# Fitting a minibinder to D,D-heptose 1,7-bisphosphate phosphatase

A loop tyrosine, with an aspartate and an arginine following it, marks this site on D,D-heptose 1,7-bisphosphate phosphatase from Clostridium. The starting binder, 76 residues long, approached the site with an N-terminal loop and two helices. All structures and outcomes here were computed by a predictive model, and none was measured in a laboratory.

Target sequence: MNKAIFLDRDGVINDFKEYVRTPEDLIIFEEAKEGIKIATEAGYGIFVVTNQGGIEVGTLTEEELEKIHEKLIKEIEPYGEIREIVYCPFYDRNASCRKPNPTMLLELIEKYNINAKESWMIGDRDTDVEAGIKAGCKTGKIGEFCDKANVNGSNLLKVIKKILKYK

Starting binder: MKYKPLNKEQHYKKLKYLEPMFSAELAELARLYNKAASKKNPSERTLQRIDYLGKEYLRALFAYGDIQFVIKQLEQ

Folding the sequences together gives this model.
């Protein structure tokens, strides 16, 4: 695999909810499904990298998170394969896995022999853009304009369309 | 990355460490929000910033509430 798109989960793939605690809470955007489809058709491997600090707090177990991610993979499968979902279980800003640290991205890049320079990190927070930059990736920002991102758009589909046209 | 569970005492100490971090973040987000929201005739970029800061505030508020709730459970 030579190129990838790394996606944040909340506010990118699924509706902005601070309380995704069960599979029923996970409401996937229809435009995100189409975005993943056209990215997959363009030859990108799809990965998810998400901060899940509820685990550290104790309001979410890893077992519960696994069930949420099983639903995510299943619902996305008709559109494209999510190759792996990686999460950071800490709210602690000093935790090495937590975005904006590039750790989760760098681990996937090494594991799958990904070309970071041909790959993208997409998120709705500035910390996602920073993690992508630190990992050597290009970046897409959803929502508020980010000067540091290579492309900006109002949702995942619009960002991915700009990625596919990106010089 | 798998989470290694903390025992009750370690969990309590971690949450007591995190609690003031989130309260300070809430105060700063409120300050930034109020600054942006006070602008006369706000631009499209200013409106986007108000919306972003509001969402960031809610995210921090939820995390802070969860931390406080679990701390209180552990103090019983």
């Amino acid at each position: 695999m030579n190129k990838a798109i790394f996606l944040d989960r909340d506010g990118v793939i699924n509706d902005f909810k601070e309380y995704v605690r069960t599979p029923e809470d996970l409401i996937i955007f229809e435009e995100a499904k189409e975005g993943i489809k056209i990215a997959t058709e363009a030859g990108y491997g799809i990965f998810v990298v998400t901060n899940q600090g509820g685990i550290e707090v104790g309001t979410l177990t890893e077992e519960e998170l696994e069930k949420i991610h099983e639903k995510l993979i299943k619902e996305i499968e008709p559109y494209g394969e999510i190759r792996e979902i990686v999460y950071c279980p800490f709210y602690d800003r000093n935790a090495s896995c937590r975005k904006p640290n590039p750790t989760m991205l760098l681990e996937l890049i090494e594991k799958y022999n990904i070309n970071a320079k041909e790959s993208w990190m997409i998120g709705d927070r500035d910390t996602d853009v920073e993690a992508g930059i630190k990992a050597g990736c290009k970046t897409g920002k959803i929502g508020e304009f980010c000067d540091k991102a290579n492309v900006n758009g109002s949702n995942l589909l619009k960002v991915i369309k700009k990625i596919l046209k990106y010089k | 990355m798998k989470y290694k569970p903390l025992n009750k005492e370690q969990h309590y100490k971690k949450l007591k460490y995190l609690e003031p971090m989130f309260s300070a973040e809430l105060a700063e987000l409120a300050r930034l929000y109020n600054k942006a929201a006070s602008k006369k005739n706000p631009s499209e970029r200013t409106l986007q910033r108000i919306d972003y800061l509001g969402k960031e505030y809610l995210r921090a508020l939820f995390a802070y509430g969860d931390i406080q709730f679990v701390i209180k459970q552990l103090e019983q």

Each round edited the working design, the best binder so far, and was judged against it.

## The N-terminal loop and helix 1

Round 1 combined M1->L, K14->F and M21->E. Binder M1 had rested on target C97, K14 had formed salt bridges with target E56 and D92, and M21 had lain against target R93. This form was predicted to perform far worse than the working design. L1 met target Y87, F14 touched E56 without any charge pairing, and E21 found no lasting partner. The lost salt bridges were a plausible cause, though the edits were not separated.

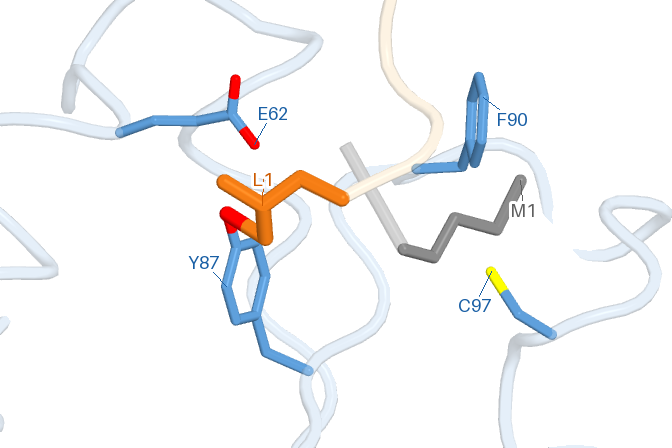
M1->L near target E62, Y87, F90 and C97, with the old side chain gray, the new one orange and target residues blue. Each close-up shows one of several predicted models, with close polar atoms joined by dashes; the discussion ignores those that don't recur across predictions.

Round 2 made H11->F, replacing a histidine that hydrogen-bonded to the backbone of target E56 and V57. Binding was expected to decrease sharply. F11 lay against target V57 and G58, while binder K14 lost its bridge to target D92. A phenyl ring cannot replace histidine's hydrogen bonds, so this stretch of backbone probably needed a polar partner.

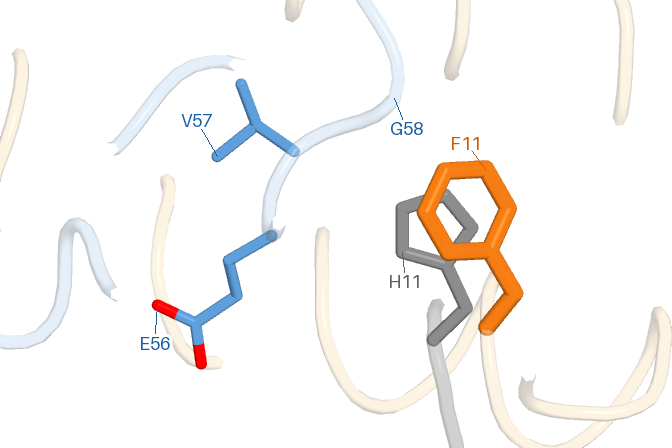
H11->F beside target E56, V57 and G58.

Round 3 made L32->Q at a helix 1 position with no lasting target contact. The modelled interaction was preserved. Q32 also stayed clear of the target, which probably explained the tolerance, and the working design kept its leucine.

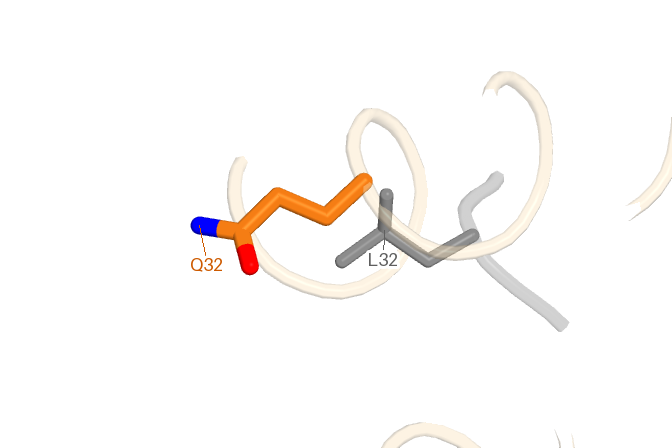
L32->Q, with no target residue near enough to draw.

## The charged patches facing each helix

Round 4 made R59->E in helix 2. The binder's arginine had leaned on target F16 and R125 and formed a salt bridge with D124, despite sharing R125's positive charge. In simulations, the variant was predicted to bind less favorably than the working design. E59 did pair with R125, but apparently this could not repay the loss of the D124 bridge and the packing.

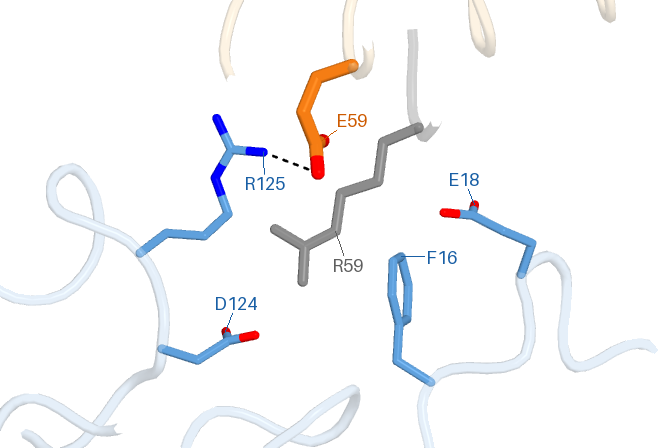
R59->E among target F16, E18, D124 and R125.

Round 5 made L18->R in helix 1, where the leucine had nestled against target E56, Y91 and D92. The predicted result was much poorer binding. R18 formed salt bridges with E56 and D92 but gave up Y91, and binder K14 lost its own bridge to D92. The arginine probably competed with that lysine while sacrificing useful hydrophobic contact.

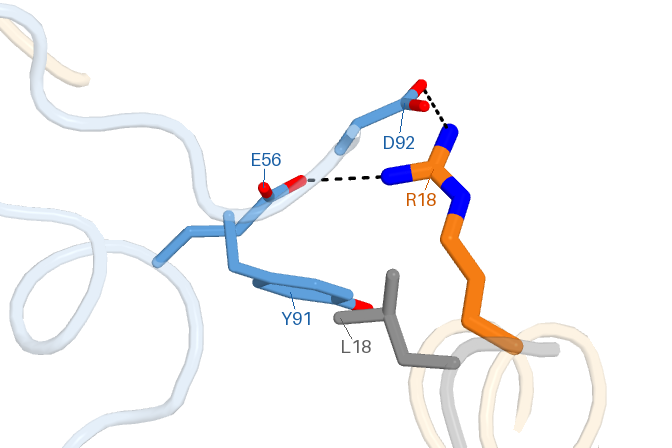
L18->R beside target E56, Y91 and D92.

Round 6 combined R49->L, K55->A and I67->E. Binder R49 had paired with target E144, K55 had grazed target F16, and I67 had sat against target V57. This form was predicted to perform far worse. The model could not place it reliably, so its new contacts were unknown. Removing a salt bridge or putting a charge beside a valine could each have contributed.

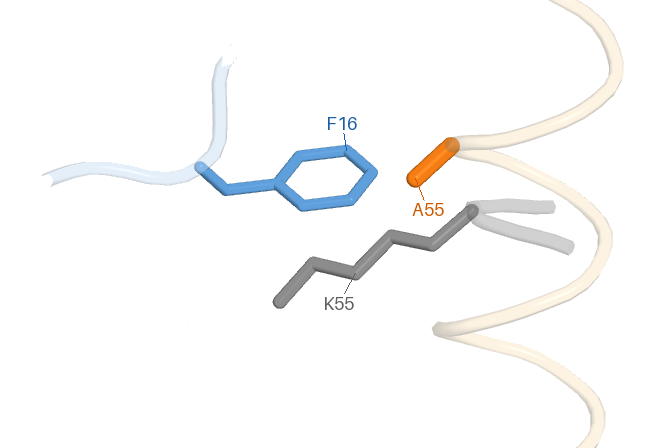
K55->A near target F16, with the variant superimposed on the earlier design's pose.

## The target's Y91 loop and its surroundings

Round 7 combined M21->Q, S38->A and L61->N. Of these binder residues, only M21 had kept a target contact, with R93. Binding was expected to increase, and all three edits entered the working design. Q21 still lay along R93 and added a hydrogen bond to the backbone of target Y91, while A38 and N61 stayed off the interface. The new bond offered a reasonable explanation, but its contribution was not isolated.

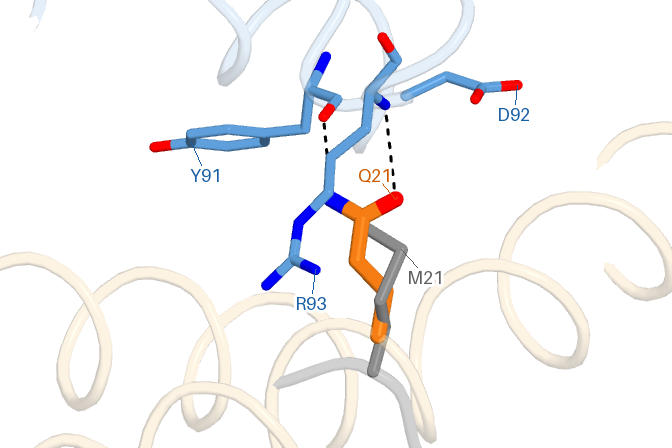
M21->Q beside target Y91, D92 and R93.

Round 8 made R59->F. In the updated working design, the arginine touched target F16, E18 and R125, with salt bridges to E18 and D124 and a backbone hydrogen bond with E18. The modelled interaction was weakened. F59 retained only F16, and binder Q48 and R49 lost their hold around target E144. Aromatic packing seemed an inadequate substitute for charge pairing.

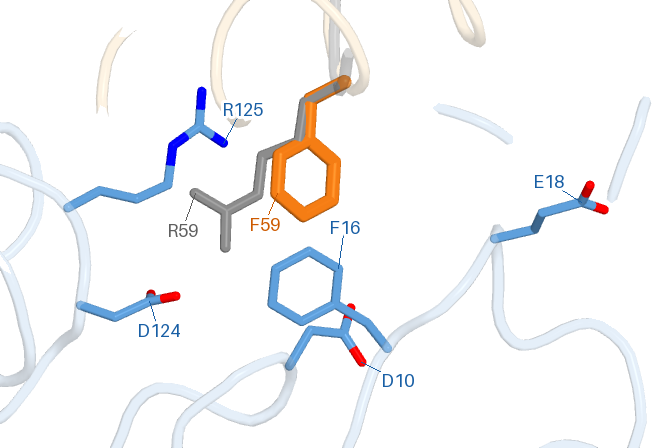
R59->F among target D10, F16, E18, D124 and R125.

Round 9 made Y3->F in the binder's loop. The tyrosine had fitted against target I55, E56, E62, P89 and F90, with a backbone hydrogen bond to E62. In simulations, the variant was predicted to bind about as favorably as the working design, which kept Y3. F3 reproduced all those contacts, suggesting that the hydroxyl was dispensable.

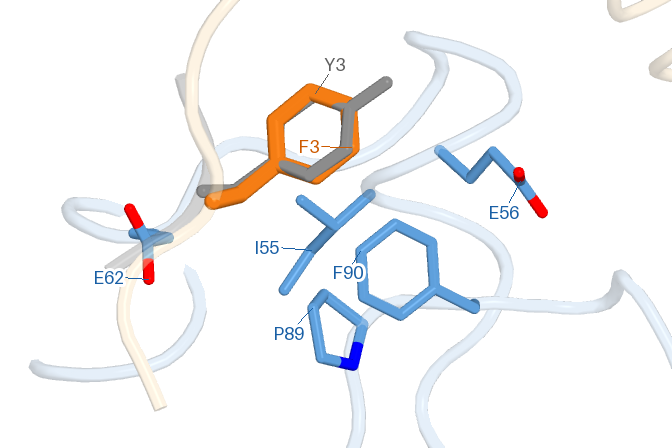
Y3->F against target I55, E56, E62, P89 and F90.

Round 10 combined K14->H, Q48->L and D66->Y. Binder K14 had bridged to target E56 and D92; Q48 had touched target E144 and hydrogen-bonded to the F145 backbone; D66 had paired with target R21 and hydrogen-bonded to T59. The prediction was much poorer binding. H14 hydrogen-bonded to E56, L48 touched E144, and Y66 covered target V57, G58 and T59, bonding to the G58 backbone. These contacts probably failed to replace the salt bridges, although no single edit could be blamed.

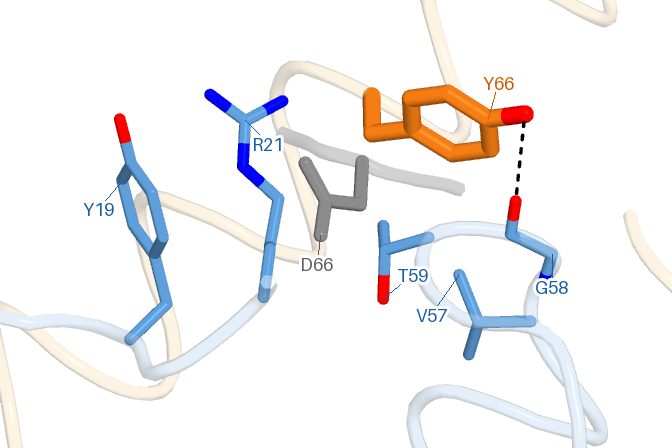
D66->Y near target Y19, R21, V57, G58 and T59.

## The face of helix 2

Round 11 made R59->A, removing the side chain that reached target F16, E18, D124 and R125. This form was predicted to perform far worse than the working design. A59 only brushed target Y19 and R125, and binder Q48 and R49 again let go of E144. Alanine lacked both charge and reach, which may explain why it cost more than glutamate or phenylalanine.

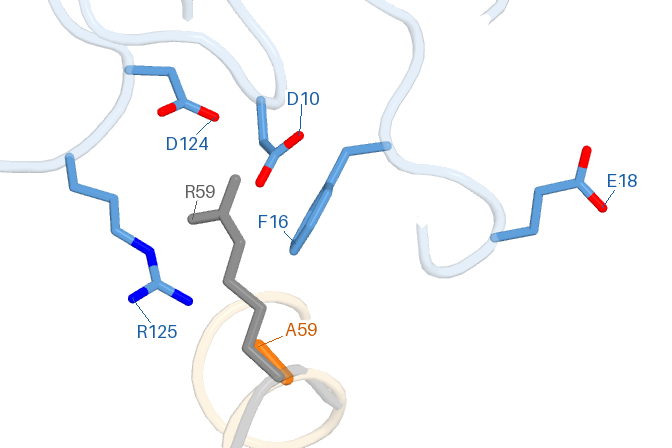
R59->A among target D10, F16, E18, D124 and R125.

Round 12 combined R45->Y, Y52->H and A63->W. Binder R45 had rested on target F145; Y52 had spanned target R125, D126 and E144, bonding to the D126 backbone; A63 had touched target Y91. Binding was expected to fall steeply. Y45 lost contact, and H52 held only E144. W63 hydrogen-bonded to target Y19 and reached G53, G54, V57 and Y91. Either the losses outweighed this wider contact or tryptophan crowded the site; the round could not distinguish them.

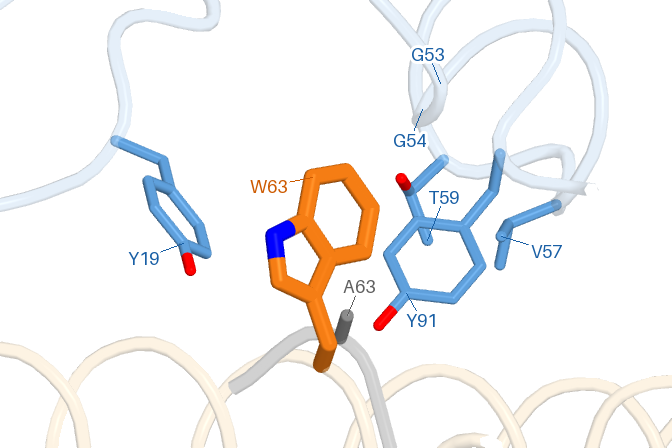
A63->W among target Y19, G53, G54, V57, T59 and Y91.

## The body of helix 1 and the interface edges

Round 13 made P20->A at a helix 1 position that had no lasting target contact. The modelled interaction was strengthened, and the edit was carried forward. A20 made no contact either, but binder R59 gained a backbone hydrogen bond with target Y19, while Q48 lost its bond to target F145. Proline interrupts helical hydrogen bonding, so alanine may have steadied the helix presenting L18 and Q21.

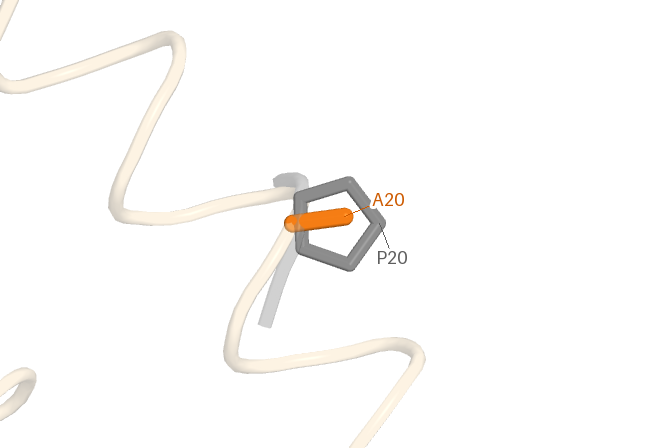
P20->A, with no target residue within drawing range.

Round 14 combined Y3->K, Q21->V and R45->N. Binder Y3 had occupied the patch around target I55, P89 and F90; Q21 had hydrogen-bonded to the backbone of target Y91 and R93; R45 had touched target F145. In simulations, the variant was predicted to bind far less favorably. K3 kept only F90, V21 skimmed R93, and N45 had no partner. Each position surrendered contacts, so the damage may have been shared.

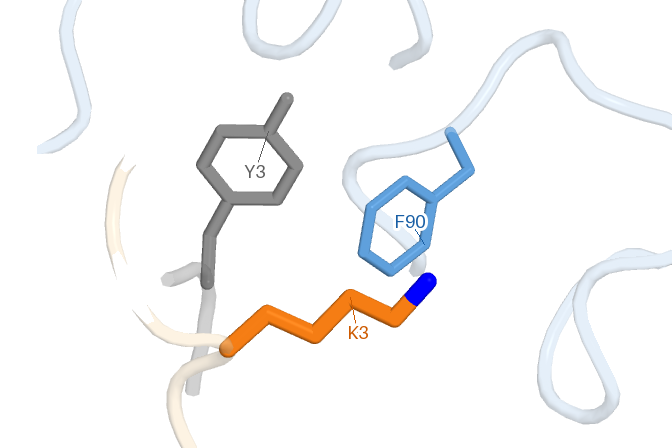
Y3->K near target F90, with the old binder superimposed on the new pose.

Round 15 tried L32->Q on the updated working design, where the leucine still lay clear of the target. Predicted binding was essentially unaffected. Q32 again found no partner, consistent with a position outside the interface, and the edit was not kept.

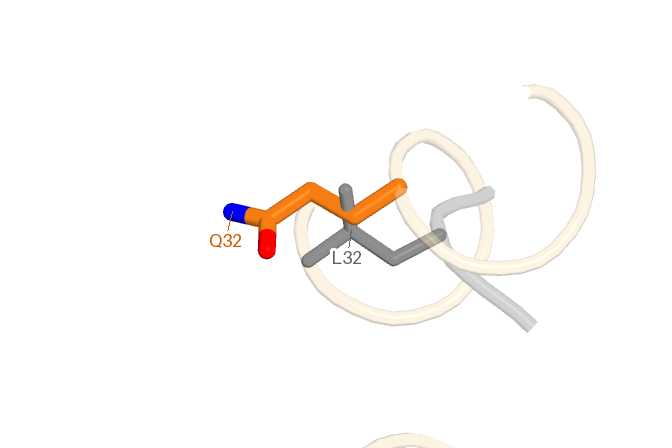
L32->Q, too distant for any target residue to be drawn.

Round 16 made A36->L, at another helix 1 position without a lasting target contact. This form was predicted to perform better and became the working design. L36 stayed off the target, yet binder Q48 regained its bond to the target's F145 backbone and K55 formed a salt bridge with target E144. Leucine may have adjusted the packing between the helices, though the contacts did not establish how.

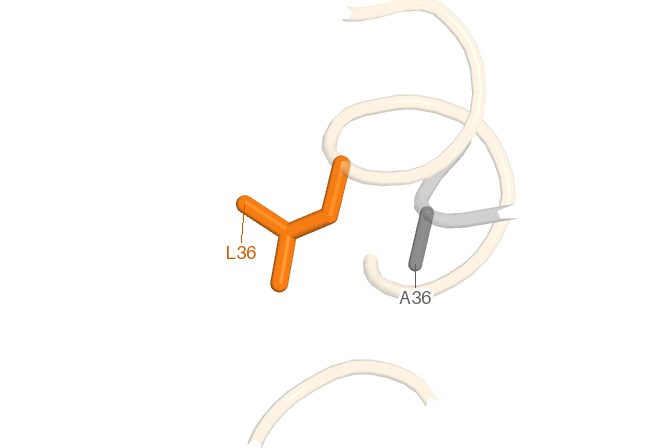
A36->L, with no target residue close enough to show.

## The patch around target D124

Round 17 made R59->Q. The arginine had lain against target F16 and R125, paired with D124 and made a backbone hydrogen bond with Y19. Binding was expected to decrease. Q59 only grazed F16, Y19 and R125, and binder Q21 exchanged its bond to target Y91 for one to D92. Like the other replacements here, glutamine lost the D124 bridge, suggesting that a long, positive side chain suited this position.

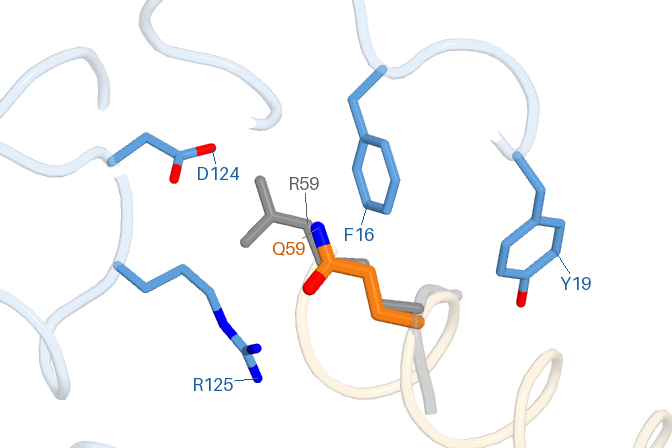
R59->Q among target F16, Y19, D124 and R125.

## The whole interface

The best design came from round 16 and carried P20->A, M21->Q, A36->L, S38->A and L61->N. It was predicted to bind far better than the starting binder, with a confidently modelled interface.

Final binder: MKYKPLNKEQHYKKLKYLEAQFSAELAELARLYNKLAAKKNPSERTLQRIDYLGKEYLRANFAYGDIQFVIKQLEQ

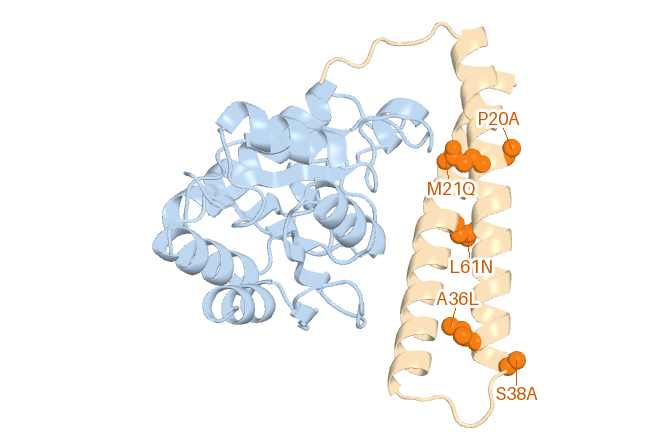
The final complex, with the target pale blue, the binder pale orange and side chains changed from the start as orange spheres.

The predictions favored three binder residues most clearly: H11, offering a hydrogen bond to the target backbone near V57; hydrophobic L18, against target Y91; and R59, reaching past target F16 to D124. At binder position 3, either tyrosine or phenylalanine suited the patch around target I55, P89 and F90.

Evidence from combined edits was less certain. It favored binder K14 facing target E56 and D92, Q21 bonding to the Y91 loop, Y52 spanning target R125 to E144, small A63 beside Y91, D66 near T59 and hydrophobic I67 against V57. Away from the target, the predictions preferred alanine to proline at binder position 20 and leucine to alanine at 36.

They argued against replacing polar anchors with hydrophobic rings, shortening R59, or adding a charge at binder position 18 merely because acids lay nearby. In these models, a new contact helped little when it displaced one that already fitted.